A phenylalanine near the N terminus stood out among the leucines, valines and charged side chains of the helical site on the target, an ArsR family transcriptional regulator from Natronorubrum. The binder was a 93-residue minibinder. Every structure and outcome here was computed, and none was checked by experiment.

Target sequence: MASIHDNLFTALADPERRQILFDLADEPDSVNIDSPPDTIANGGNERFKRYHVHLPMLDDYGFINWYPNANAIESGPQFDEIMPVLEVLVDHRKTFPATSL

Starting binder sequence: NKKKKKMLKALLELAKIALKMSTGEAAEKARKLINFLEEELKKYDDDDDGHFFMKLKVGGKVVVASATVDDDEDDETIIDITLKILDKFFRAQ

The starting model met the target mainly through binder helices 1 and 3. On helix 3, L86, D87 and F90 surrounded that phenylalanine, target F9, while E76 and D80 formed salt bridges with target arginines. Helix 1 ran along target P84, V85, V88 and H92. Each candidate was made from the template, meaning the best design up to that point, and compared with it. Mutations always refer to the binder.

## Candidate 1

K6→A, D75→V and F90→L together greatly reduced predicted binding. In the template, K6 had rested against target H92, D75 had grazed target H92 and R93, and F90 had lain against target F9. The variant could not be placed reliably, so its contacts were unknown. It had given up two charges and an aromatic ring, but the loss could not be assigned to any one of them.

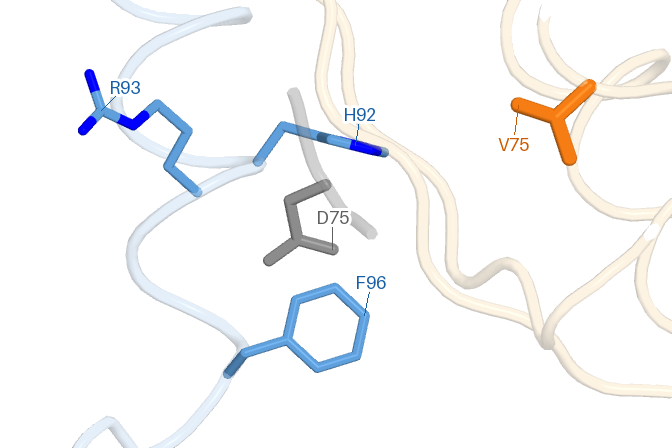
D75→V laid onto the template's pose near target H92, R93 and F96, with the old side chain gray, the new one orange and target residues blue. Throughout, dashed lines are the polar contacts of just the one model drawn; the text counts only contacts that most of the models share.

## Candidate 2

When D75→F was modeled alone, the complex was strongly destabilized, and no dependable pose emerged. The aspartate had made only glancing contact with target H92 and R93. A bulky, nonpolar ring may have been hard to accommodate beside these polar side chains, even though the residue it replaced had seemed peripheral.

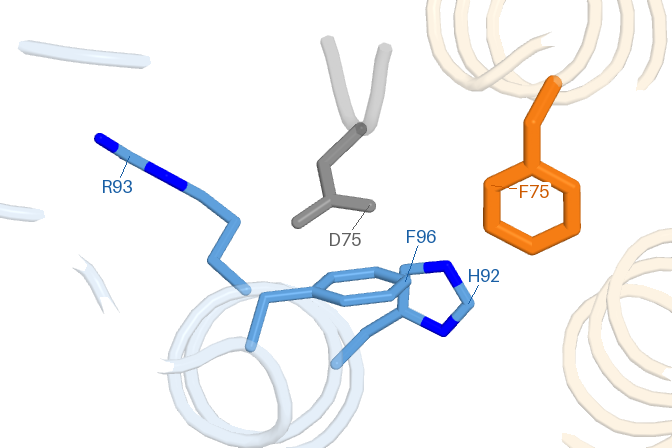
D75→F laid onto the template's pose, with target H92, R93 and F96.

## Candidate 3

Predicted binding by the F90→I variant trailed that of the template. Binder F90 had sat against target F9, whereas the isoleucine variant had no trustworthy placement. Isoleucine is also hydrophobic, so the result suggested that the size or flat face of the ring mattered beside the target's own ring.

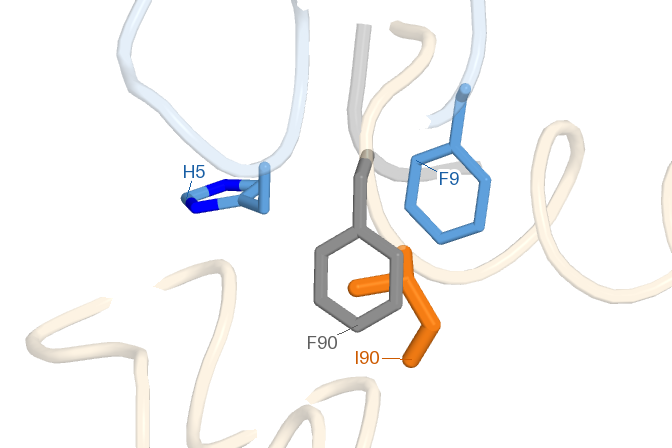
F90→I beside target H5 and F9.

## Candidate 4

Taken alone, K6→R was predicted to bind about as tightly as the template. The lysine had leaned on target H92, and the arginine only brushed target H92 and F96. Both are long and positively charged, which may explain the tolerance. The mutation was not kept.

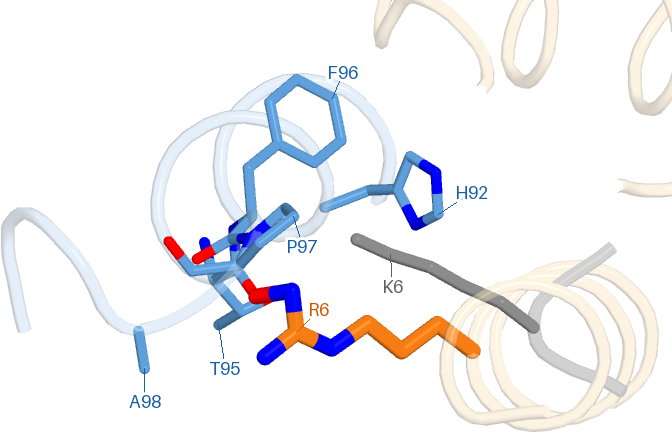
K6→R near target H92, T95 and F96.

## Candidate 5

The combined effect of D45→H, D75→N and L83→T was a large drop in predicted binding, with no reliable pose. D45 had been in a loop without lasting target contact, and D75 at the fringe near target H92 and R93. L83 had been more central, fitted against target L12, R18 and L89. Shortening it could have cost nonpolar contact, but this candidate did not separate the three mutations.

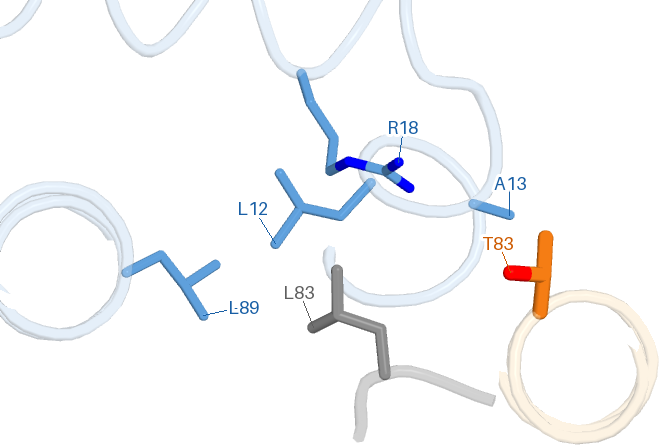
L83→T laid onto the template's pose among target L12, A13, R18 and L89.

## Candidate 6

Modeling L86→R severely destabilized the complex. The leucine had been in contact with target F9, and the variant found no convincing position on the target. A long, charged side chain was probably a poor substitute in this nonpolar spot, where it would have been costly to shield from water.

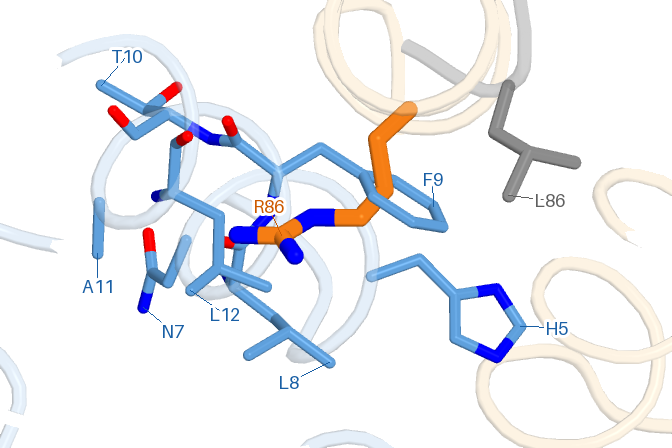
L86→R laid onto the template's pose, with target L8, F9 and L12 among the surrounding residues.

## Candidate 7

With I17→V, E76→R and R91→K, predicted binding fell far behind the template's. I17 had covered target P84 and V85, E76 had formed salt bridges with target R18 and R93, and R91 had hydrogen-bonded to target T10. The variant's placement was too uncertain to show what survived. Putting a positive charge opposite the arginines was a plausible cause, though the other two mutations could also have contributed.

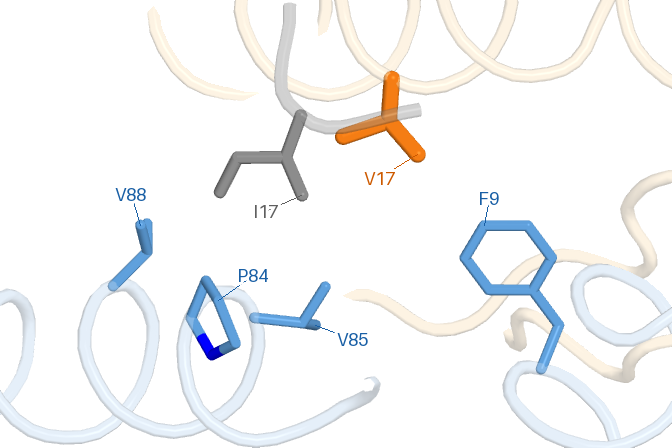
I17→V laid onto the template's pose near target P84, V85 and V88.

## Candidate 8

On its own, L83→Q was expected to bind much less tightly than the template. The leucine's contacts with target L12, R18 and L89 gave way to an unresolved pose. Glutamine carries a polar amide on a flexible chain, and its reach and polarity may have been a poor match for the space by the target's leucines.

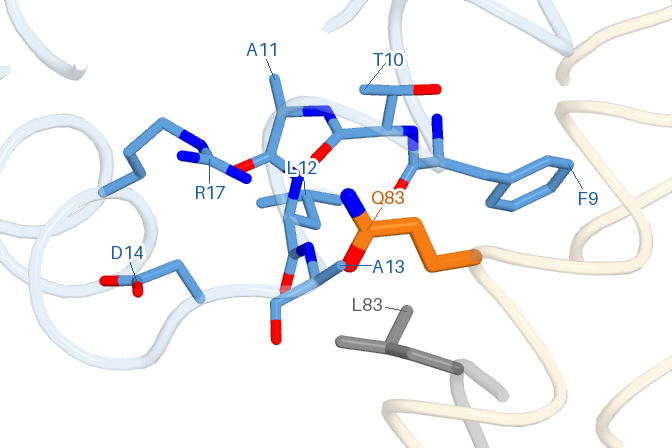
L83→Q laid onto the template's pose, with target F9, L12 and A13 among the residues drawn.

## Candidate 9

What L83→I did to predicted binding was improve it. The isoleucine kept contact with target L12 and L89, left target R18, and reached target F9 and A13. Nearby, binder D87 gained a hydrogen bond to target T10. Leucine and isoleucine are isomers, so the gain probably came from shape, with branching nearer the backbone suiting this hollow. The variant became the template.

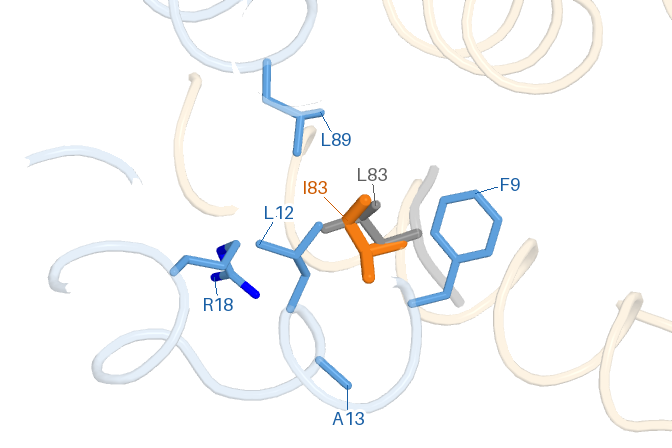
L83→I among target F9, L12, A13, R18 and L89.

## Candidate 10

When T23→D was modeled, the complex was essentially unaffected. Neither threonine nor aspartate made a lasting target contact from this loop, so the added charge apparently had little to act on. T23 was retained.

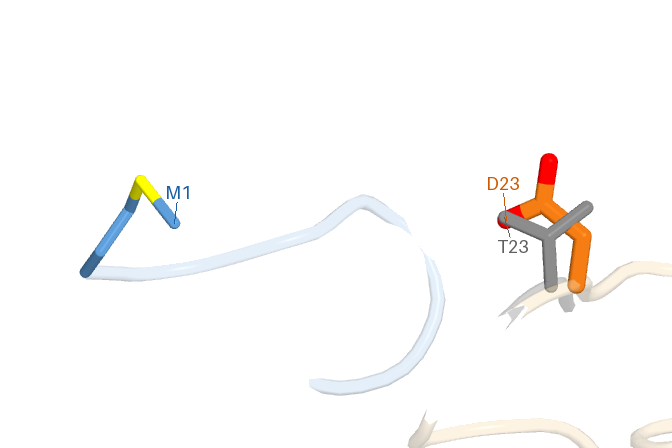
T23→D with target M1.

## Candidate 11

Predicted binding by the A10→L variant surpassed that of the template. The alanine had touched target H92, and the leucine extended to target L89 as well. Binder I79 also gained contact with target H92, and binder K84 with target A13, while binder K6 lost a hydrogen bond to the backbone of target H92. The larger nonpolar side chain probably filled space that alanine had left open. L10 was carried forward alongside I83.

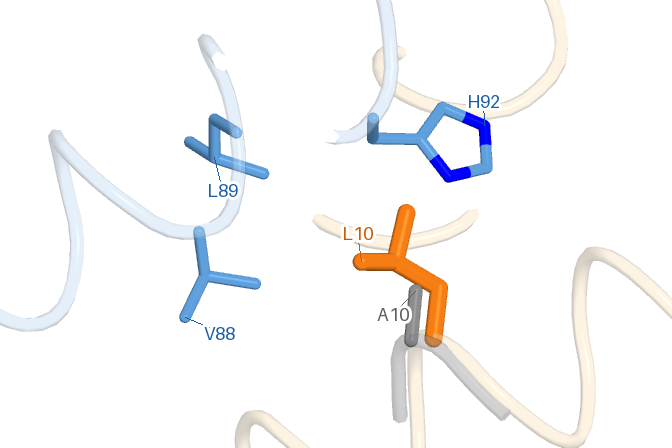
A10→L beside target V88, L89 and H92.

## Candidate 12

Taken together, D75→N, K84→N and R91→T were predicted to bind far less tightly than the template. D75 had by then been resting against target H92, K84 against target A13, and R91 had hydrogen-bonded to target T10. No credible pose remained. The shorter residues at 84 and 91 might have fallen short of their partners, but no mutation was isolated.

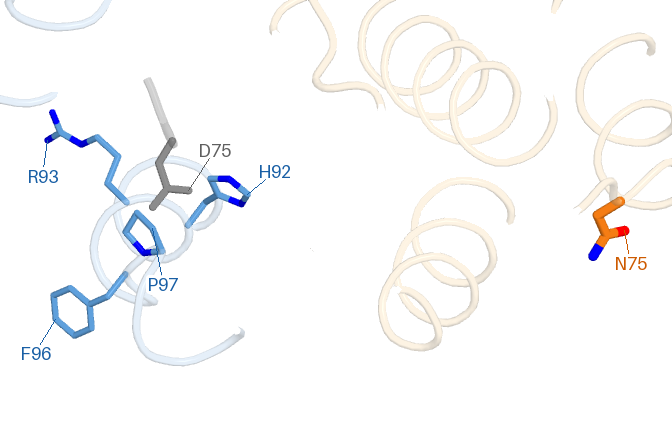
D75→N laid onto the template's pose near target H92, R93, F96 and P97.

## Candidate 13

D87→K did essentially nothing to predicted binding. The lysine still lay against target F9 and T10, but the aspartate's hydrogen bond to T10 was gone, as was the contact between binder K84 and target A13. Tolerance of a charge reversal suggested that neither the negative charge nor that hydrogen bond was essential. The template kept D87.

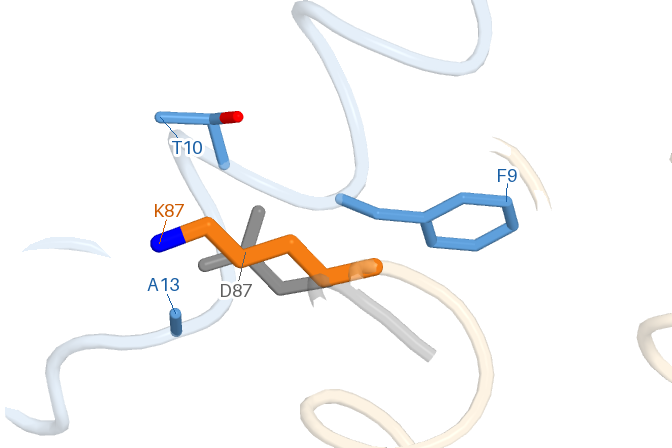
D87→K near target F9, T10 and A13.

## Candidate 14

When A26→Q, D75→N and I83→T were modeled together, the complex was stabilized. A26 on helix 2 had only skimmed target S3 and H5, whereas Q26 lay against target H5 and hydrogen-bonded to target H5 and D6. Where D75 had simply touched target H92, N75 hydrogen-bonded to the backbone of target H92 and K94. T83 gave up the isoleucine's contacts with target F9, A13 and L89, but stayed against target L12 and hydrogen-bonded to its backbone and to target R18. Elsewhere, binder D87 reached target A13, and binder M21 lost contact with target H5.

Threonine keeps isoleucine's branching near the backbone and adds a hydroxyl, which may have let it find polar partners where glutamine had not suited position 83. Yet N75 and T83 had both been in candidate 5, and N75 in candidate 12, each predicted to bind far worse than its template. Their value may have depended on the surrounding sequence, and no single mutation could be credited. All three entered the template.

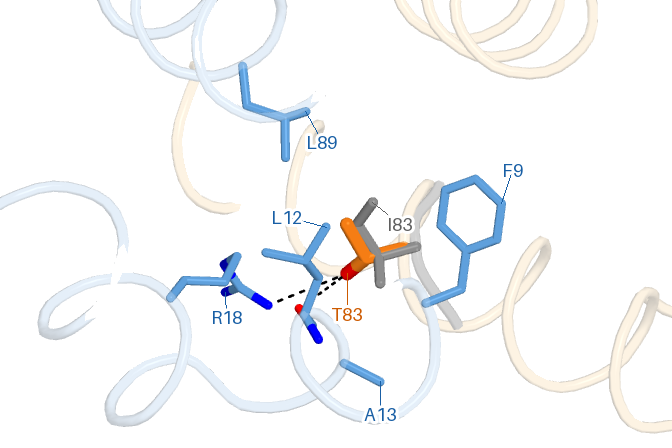
I83→T among target F9, L12, A13, R18 and L89.

## Candidate 15

Computed binding with I17→L, K84→N and R91→T lagged far behind the template's. The original residues had touched target P84 and V85, target A13, and target T10, respectively, and none of the replacements held a persistent contact. K84→N and R91→T had also been in candidate 12, which cast suspicion on that pair without clearing I17→L.

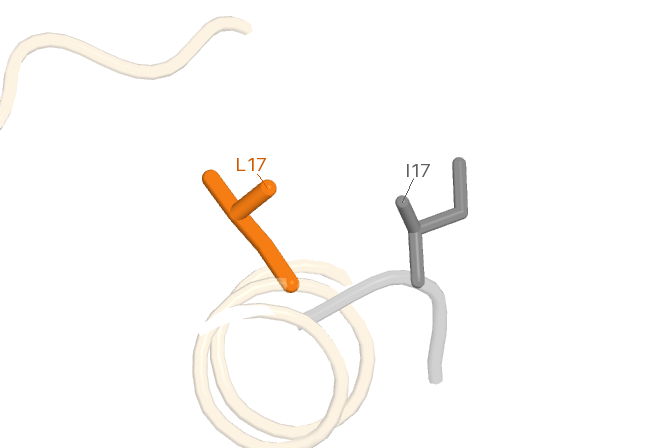
I17→L with the old binder laid onto the new pose, where no target residue was close enough to be drawn.

## Candidate 16

By itself, L10→N was expected to bind much more weakly than the template. The leucine had nestled against target L89 and H92, and the asparagine variant could not be positioned with confidence. Asparagine is similar in size but polar. Together with the gain from A10→L, this suggested that the position rewarded nonpolar bulk.

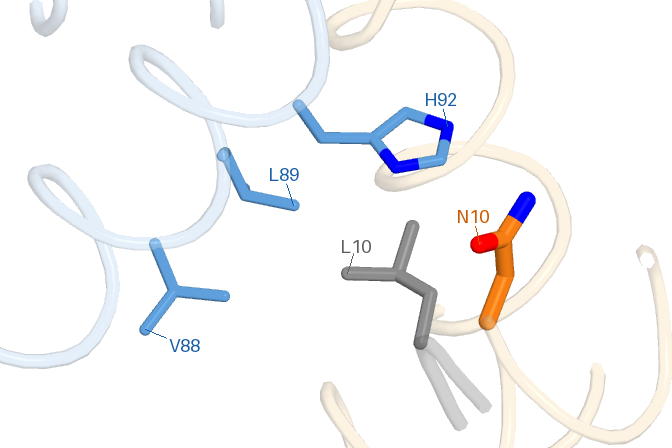
L10→N laid onto the template's pose beside target V88, L89 and H92.

## The best design

Candidate 14 was the best overall, with a confidently modeled interface and predicted binding far better than at the start. It carried A10→L, A26→Q, D75→N and L83→T, the last by way of isoleucine.

Final binder sequence: NKKKKKMLKLLLELAKIALKMSTGEQAEKARKLINFLEEELKKYDDDDDGHFFMKLKVGGKVVVASATVDDDEDNETIIDITTKILDKFFRAQ

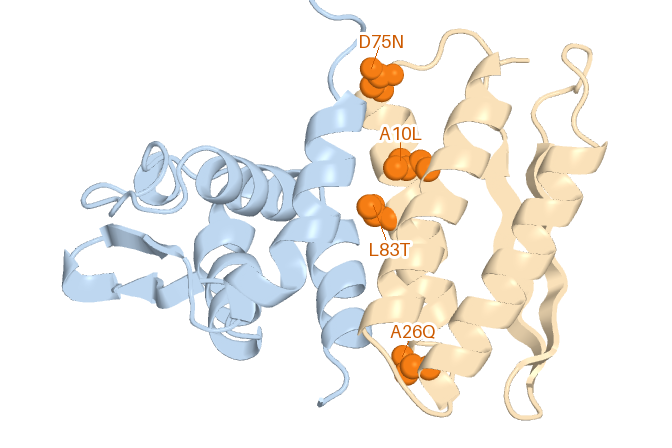
The whole final complex, with the target pale blue, the binder pale orange and the side chains that differ from the start as orange spheres.

## What the target wanted

The predictions favored nonpolar cover for two target patches. Target F9 was best served by leucine at binder 86 and phenylalanine at 90. Target L89 and H92 favored leucine at binder 10, with binder I79 alongside, while binder L14 and I17 covered target P84, V85 and V88. At binder 83, short branched side chains did best: isoleucine as a single mutation, or hydrogen-bonding threonine in the company of Q26 and N75.

Polar contacts framed these patches. The best model paired binder E76 with target R93, D80 with target R18, Q26 with target H5 and D6, N75 with the backbone of target H92 and K94, and R91 with target T10. Their individual contributions were not isolated. Binder positions 6, 23 and 87 tolerated the substitution each received alone, without gain.

The predictions argued against asparagine at binder 10, phenylalanine at 75, glutamine at 83, arginine at 86 and isoleucine at 90. With less certainty, because these came only in combinations, they also discouraged reversing the charge at 76, replacing I17, and shortening K84 and R91.